The target was universal stress protein A homolog 1 from Coxiella burnetii.

Target sequence: MHYKHILAAIDLSPRSQEVIDRAAEVAASNNATLDVVHVIEHSPVAYGGEFSIPINVNLEQTIESEARKALTELCHTVKVPSERQHTLSGVVKHMVIELAEKLNIDLIVVGTHGHHGLDKLLGSRANAILHVATCDVLAVWMKE

Starting minibinder sequence: GYRVEIYAEENDRGIWYFVVRLTDEEDDEDEDLAFRLPPELIEDGLLESEDEMLRVAERLQAGDEEVAEAWKDRLAEHFLRLIR

Structure prediction before any mutation:
């Protein structure tokens, strides 16, 4: 059995290079396609009460533009073309899974900052994705 | 060499996963693969039924160390086959 369609979910942190490099390595060894996604999150505290304040639209456009630029630069290092790069906004686990289903992804690769031990395995980000997933998940421990 | 840790869990959508962590003892890097209950293991004759796979998964979730020791090499081999 080989993976055919791989999705790397990254947070654009300095360690995202490790995650995307590993995803590209797995994609090459499986002769699989590689897509890459970053999900822009909004502060949930401002939306939790009856007096929610909408996010400034100009700030959102700036954040999205900067995120797309950073994603493009990362994906250039592993030669992922622009049509396989995705910048989305929303709740990470929901947006990643919705995209994975749309693209028929059979492996999601995600970075984790957790340690083995109290969090069992996977770390908090990868575990959140696994709870709603329908495909396999590879968590890559990010050094630093 | 590799140190292997395994467990299993059912996610919010009712799907069971085996989870395998491989730790490279030379550089202390960890990777965890969560893979769905693989029907290939039944078709290859390694397991006799889906019920057996579910029983193994449930015992791993419960922390049964005897089951974990018995199954960790098989699950690690599956991990390496997929990611290599």
């Amino acid at each position: 059995m080989h993976y055919k369609h791989i999705l790397a979910a990254i947070d654009l942190s300095p360690r995202s290079q490790e995650v995307i490099d590993r995803a590209a390595e797995v994609a090459a060894s499986n002769n699989a396609t590689l897509d890459v996604v970053h999900v822009i999150e909004h502060s949930p505290v401002a939306y939790g009460g009856e007096f929610s304040i909408p996010i400034n639209v100009n700030l959102e456009q700036t954040i999205e533009s900067e995120a797309r630029k950073a994603l493009t630069e990362l994906c250039h290092t592993v030669k992922v073309p622009s049509e396989r790069q995705h910048t989305l906004s929303g709740v990470v686990k929901h947006m990643v899974i919705e995209l994975a289903e749309k693209l028929n992804i059979d492996l999601i690769v995600v970075g984790t900052h957790g340690h083995h031990g109290l969090d069992k395995l996977l770390g908090s980000r990868a575990n959140a994705i696994l709870h709603v997933a329908t495909c396999d998940v590879l968590a890559v421990w990010m050094k630093e | 060499g590799y140190r292997v840790e395994i467990y299993a869990e059912e996610n919010d959508r009712g799907i069971w996963y085996f989870v395998v962590r491989l730790t490279d003892e030379e550089d202390d890097e960890d990777e965890d693969l969560a893979f769905r209950l693989p029907p290939e293991l039944i078709e290859d004759g390694l397991l006799e039924s889906e019920d057996e796979m579910l029983r193994v998964a449930e015992r791993l979730q419960a922390g049964d160390e005897e089951v974990a020791e018995a199954w960790k090499d098989r699950l690690a081999e599956h991990f390496l086959r997929l990611i290599r």

All structures and changes in binding described here were computed, and none was measured experimentally.

## Step 1: Positions 7, 12 and 32

Y7W+D12L+D32G was expected to reduce affinity sharply. In the starting binder, Tyr7 rested on target Leu121, Asp12 made a backbone hydrogen bond with target His131, and Asp32, in the third strand, paired with the backbone of target Ala139. The variant could not be placed reliably, leaving its contacts unknown. Flexible glycine may have loosened the strand pairing, but any of the edits could have contributed. The start remained the working design.

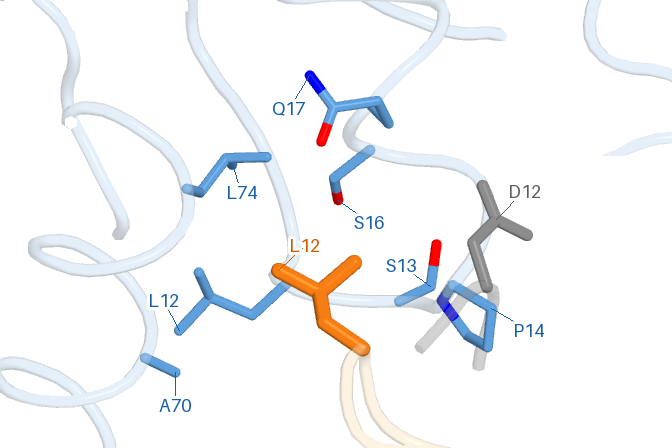
D12L is shown near target Leu12, Ser13 and Pro14, with the old binder overlaid on the new pose, the old side chain gray, the new one orange and target residues blue. Only one of the repeated predictions is pictured each time, with dashes for its possible hydrogen bonds; the text follows the consensus of the predictions, so the two can differ.

## Step 2: Positions 19, 31, 32 and 84

Predicted affinity hardly moved with V19W+E31Y+D32A+R84H, and the edits were dropped. Binder Trp19 reached target Leu130 while leaving Leu121. Binder Tyr31 still lay against target Arg22 but lacked glutamate's salt bridge, and the terminal His84 lost a backbone hydrogen bond to target Ser29. Binder Ala32 gave up target Leu122 yet stayed paired with Ala139, since strand pairing uses main-chain atoms. Gains and losses may have cancelled.

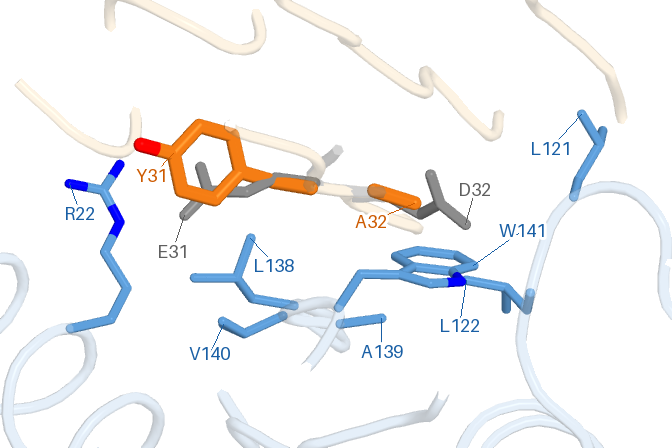
D32A and E31Y are shown with target Arg22, Leu122, Ala139 and Trp141.

## Step 3: Positions 13, 21 and 29

R13Y+R21N+E29V was expected to leave affinity about the same and was not kept. In the loop after the binder's first strand, Arg13 had formed a salt bridge with target Glu101 and a hydrogen bond to the Val132 backbone. Tyrosine merely leaned on Val132. The shorter binder Asn21 retained target Leu121 but not His115, and binder Val29 made no lasting contact. The salt bridge therefore seemed dispensable in this combination.

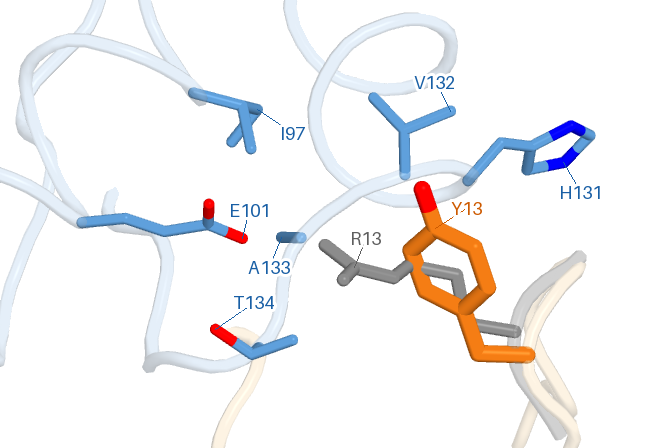
R13Y is shown with target Glu101, Val132 and Thr134.

## Step 4: Positions 17, 31 and 32

The combination Y17L+E31I+D32F was expected to reduce affinity, so the working design stood. Tyr17, on the binder's second strand, had touched target Leu130 and Cys135 and hydrogen-bonded to the backbone of Ala133 and Cys135. Leucine kept only the Leu130 contact. Binder Ile31 exchanged the salt bridge to target Arg22 for contact with Val140, while binder Phe32 spread over target Leu121 and Leu122. The new nonpolar contacts apparently did not make up for the losses.

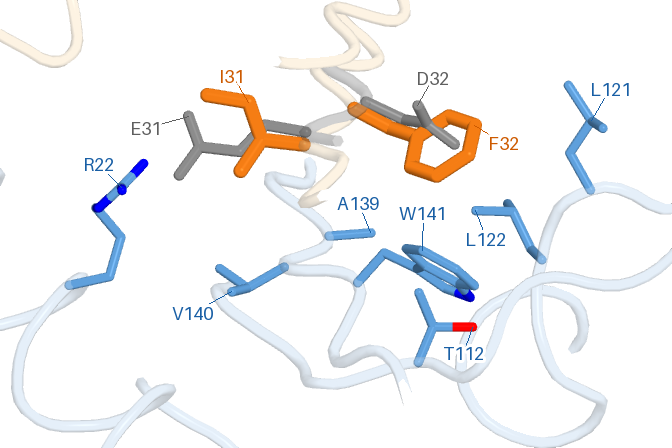
D32F and E31I are shown with target Arg22, Leu121, Leu122 and Val140.

## Step 5: Positions 31, 32 and 34

Little change in affinity was predicted for E31S+D32V+A34V, which was set aside. The binder nevertheless shifted on the target. Its Ser31 now paired with the backbone of target Trp141, while its Val32 and Val34 lost the backbone bonds to target Ala139 and Val137. Because the strand had moved, this step said little about how either valine would fit the original arrangement.

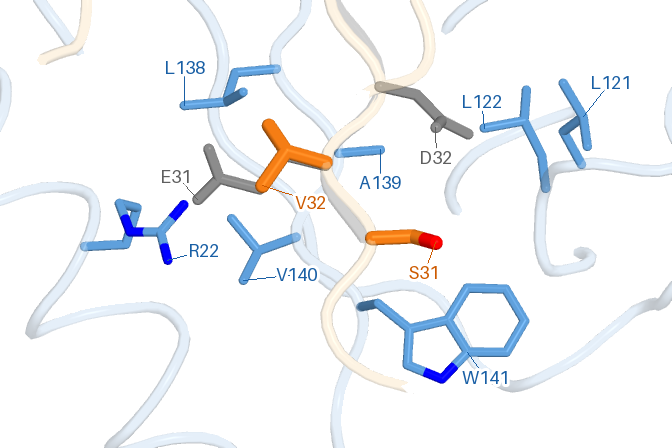
D32V and E31S are shown with target Leu138, Ala139 and Trp141.

## Step 6: Positions 78 and 83

H78Y+I83V, in the binder's third helix, was expected to enhance affinity, and both edits entered the working design. Binder Ile83 had lain against target Val26 and Leu138. The smaller valine kept Val26, and its backbone formed a hydrogen bond with target Arg22. Binder Tyr78 only grazed target Met1, where histidine had made no stable contact, and binder Phe35 gained contact with target Asp136. A smaller residue at 83 may have let the helix settle more comfortably, although neither edit was tried alone.

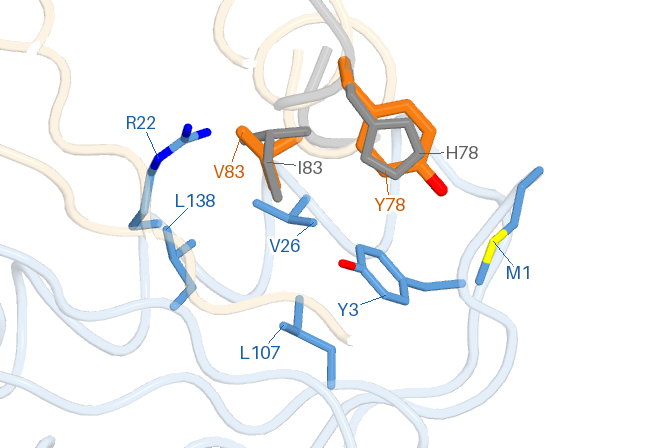
I83V and H78Y are shown with target Met1, Arg22, Val26 and Leu138.

## Step 7: Positions 11, 12 and 32

Reduced affinity was expected from N11S+D12Q+D32L, and it was discarded. The amide of binder Asn11 had hydrogen-bonded to the backbone of target Leu130 and Ala133, and the shorter serine reached neither. Binder Gln12 preserved the backbone bond with target His131. Binder Leu32 touched target Leu121 and Leu122, but binder Val19 lost both. The missing asparagine bonds, crowding by leucine, or both could explain the result.

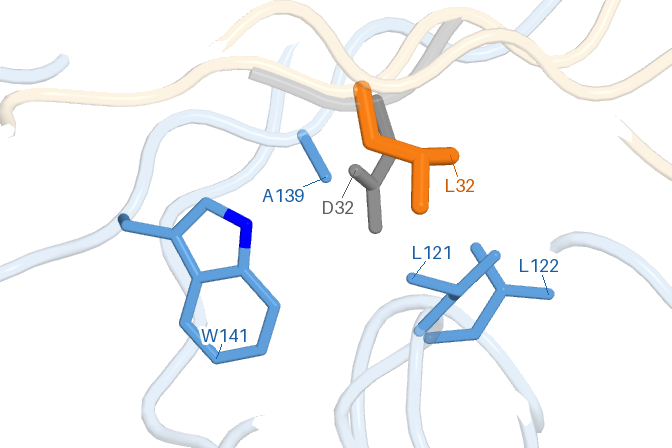
D32L is shown with target Leu121, Leu122, Ala139 and Trp141.

## Step 8: Positions 17, 30 and 32

Y17F+D30R+D32V was expected to enhance affinity slightly and was carried forward. Binder Phe17 held its ring against target Leu130 and Cys135 without tyrosine's hydrogen bonds, suggesting that the hydroxyl was expendable. Binder Arg30 lost a hydrogen bond to target His116 but stayed paired with Trp141. This time binder Val32 kept the backbone bond to target Ala139 while touching Leu121 and Leu122. Valine favors strands and plausibly suited those leucines better than a charged aspartate, though the gain belonged to the edits together.

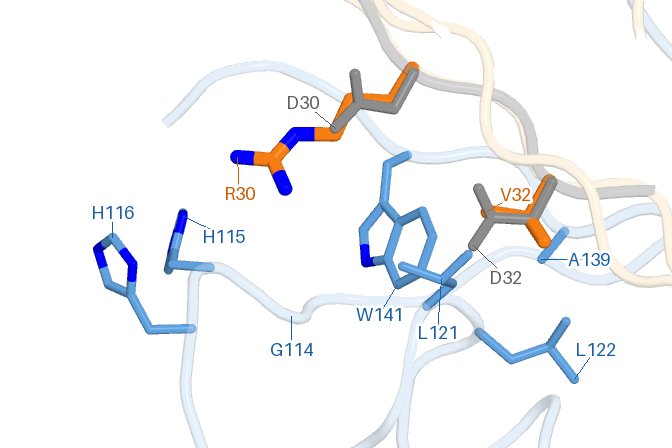
D32V and D30R are shown with target His116, Leu121, Leu122, Ala139 and Trp141.

## Step 9: Positions 32, 33, 35 and 82

A large reduction in affinity was predicted for V32Y+L33F+F35K+L82H, so none of it was retained. New contacts did appear: binder Tyr32 reached target Thr112, Phe33 met target Tyr3 and Asp136, Lys35 formed a salt bridge with that aspartate, and His82 bonded to the backbone of target Met1. However, binder Glu5 and Tyr7 left target Leu121, and binder Arg3 approached the similarly charged target Lys120. Bulky rings on the pairing strand may have disturbed the surrounding fit.

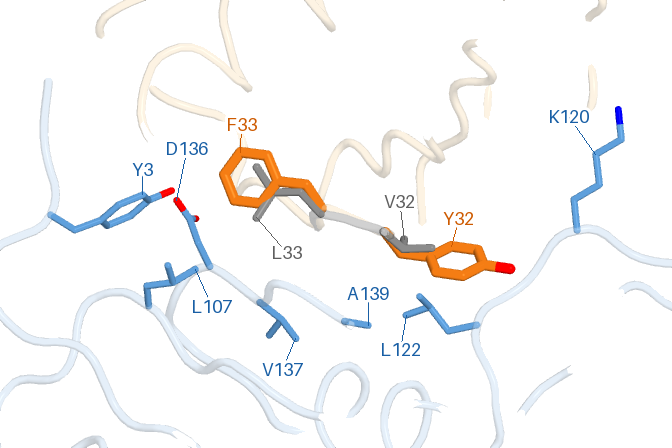
V32Y and L33F are shown with target Tyr3, Leu122, Asp136 and Ala139.

## Step 10: Positions 21, 35 and 58

With R21Q+F35M+E58R, expected affinity was essentially unchanged, and the working design stayed as it was. Binder Gln21 rested on target Leu121 as arginine had, so that contact did not seem to need a charge. Binder Met35 only brushed target Asp136, where phenylalanine had sat more firmly. Arg58, in the binder's second helix, had no regular partner on the target, like the glutamate before it.

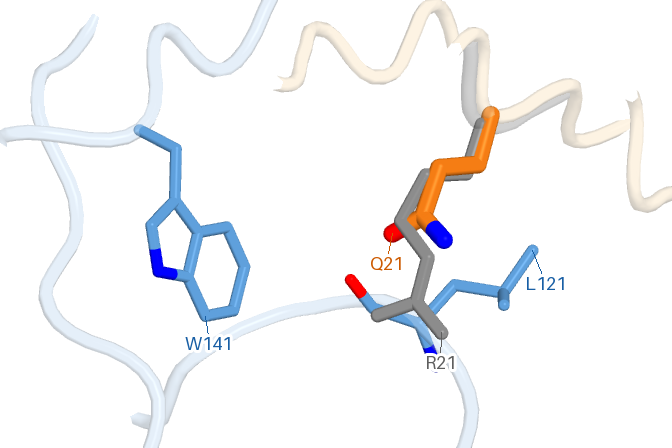
R21Q is shown with target Leu121 and Trp141.

## Step 11: Positions 21, 28 and 35

R21E+D28G+F35M had no appreciable effect on predicted affinity and was left behind. Even with its charge reversed, binder residue 21 stayed against target Leu121, probably because glutamate and arginine both have a nonpolar stem. Binder residue 28 made no persistent contact before or after, and Met35 again only skimmed target Asp136.

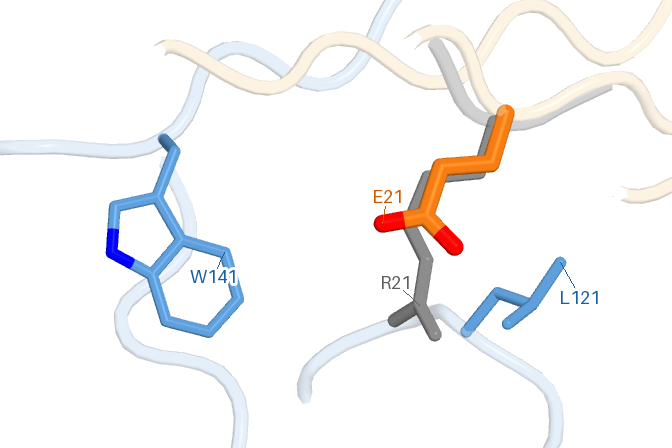
R21E is shown with target Leu121 and Trp141.

## Step 12: Positions 32, 34 and 83

Together, V32I+A34V+V83L were expected to reduce affinity greatly, and they were rejected. Each edit enlarged a nonpolar side chain. Binder Ile32 kept target Leu122 but lost Leu121, and binder Val34 now also pressed on Leu122, with the strand pairing intact. Binder Leu83 reached target Leu138 but lost the backbone bond to Arg22. Crowding was a plausible cause, since valine at 34 had been tolerated in step 5, where the binder shifted, but no single edit could be blamed.

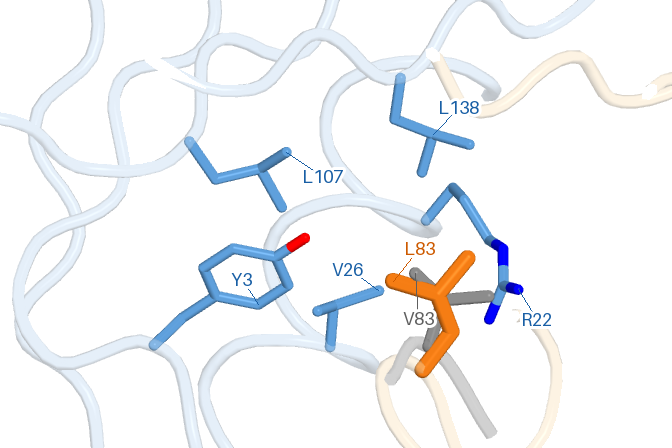
V83L is shown with target Arg22, Val26 and Leu138.

## Step 13: Positions 5 and 41

Affinity was expected to hold roughly steady with E5R+L41M, which was not adopted. On the binder's first strand, Arg5 lay against target Leu121 as glutamate had, another charge reversal tolerated beside this leucine. Met41, in the binder's first helix, engaged the target no more than leucine had.

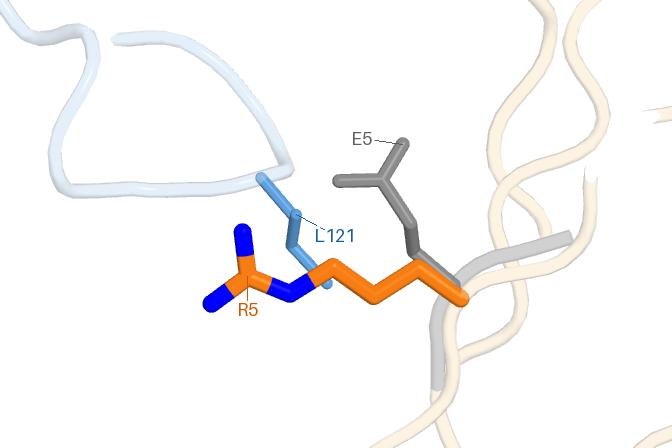
E5R is shown with target Leu121.

## Step 14: Positions 31, 33, 34 and 78

E31I+L33M+A34Y+Y78L was expected to reduce affinity severely, leaving the working design in place. Binder Ile31 could not form the salt bridge with target Arg22. Binder Met33 extended to target Tyr3 and Leu107, Tyr34 lay over target Leu130 and Val137, and Leu78 lost a faint contact with target His2. Farther away, binder Glu5 and Tyr7 parted from target Leu121, as in steps 9 and 12. This repeated loss suggested that extra bulk on the third strand could displace the first.

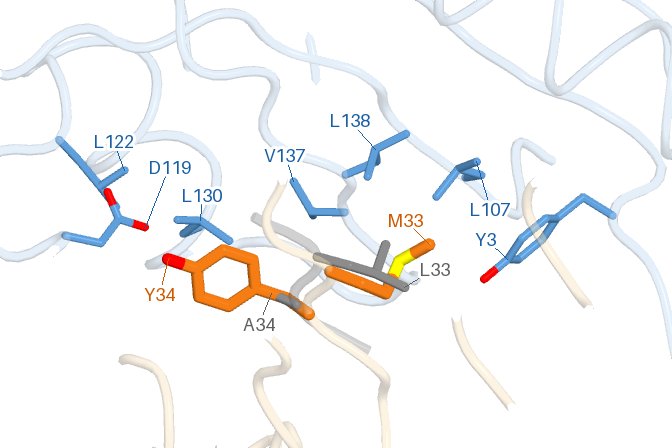
A34Y and L33M are shown with target Tyr3, Leu107, Leu130, Val137 and Leu138.

## Step 15: Positions 21, 27, 38 and 58

A slight enhancement of affinity was expected from R21Q+D27T+P38S+E58R, which joined the working design. Binder Gln21 no longer held target Leu121, Thr27 only grazed target Lys143 as aspartate had, and Ser38 and Arg58 had no consistent target partners. Elsewhere, binder Glu40 and Asp44 gained contacts with target Met1. The edited residues' own contacts did not explain the improvement.

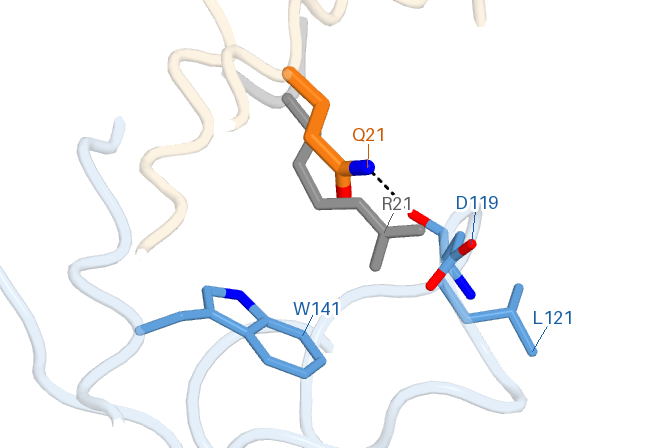
R21Q is shown with target Asp119, Leu121 and Trp141.

## The resulting design and what the predictions favored

The best design combined the edits of steps 6, 8 and 15, and its predicted affinity was far above that of the start.

Final sequence: GYRVEIYAEENDRGIWFFVVQLTDEETDEREVLAFRLSPELIEDGLLESEDEMLRVARRLQAGDEEVAEAWKDRLAEYFLRLVR

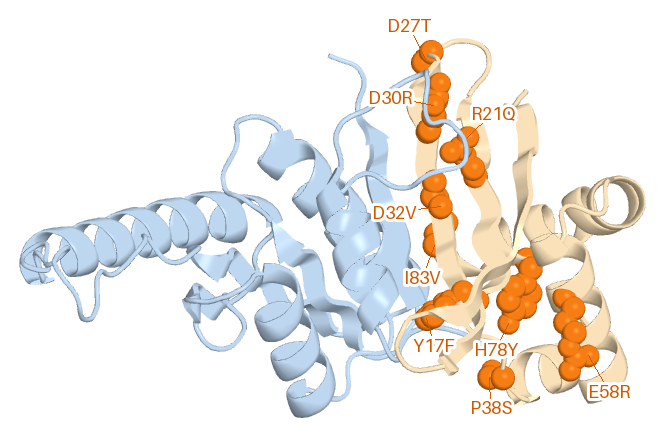
The final complex is shown with the target pale blue, the binder pale orange and the side chains that differ from the start as orange spheres.

The predictions favored a binder whose third strand paired with the target's strand, through backbone bonds from binder positions 30, 32 and 34 to target Trp141, Ala139 and Val137. Modest nonpolar side chains suited this stretch: Val32 against target Leu122, Leu33 against target Leu138 and Ala34 against target Leu130. Binder Glu31 added a salt bridge to target Arg22, though some variants lost it without a predicted penalty.

On one flank, the favored designs kept binder Asn11 bonded to the target backbone, Asp12 paired with target His131, and an aromatic ring at 17 on target Leu130. On the other, they placed binder Leu82 against target Met1 and Tyr3, and the compact Val83 beside target Arg22 and Val26. Charge at binder positions 5 and 21 seemed to matter little.

The predictions disfavored combinations that put glycine or a nonpolar or aromatic residue larger than valine at 32, added bulk at 33 or 34 within the same pose, shortened Asn11, placed isoleucine at 31, or placed leucine at 17 or 83. Because edits always came in groups, each of these preferences remained an inference.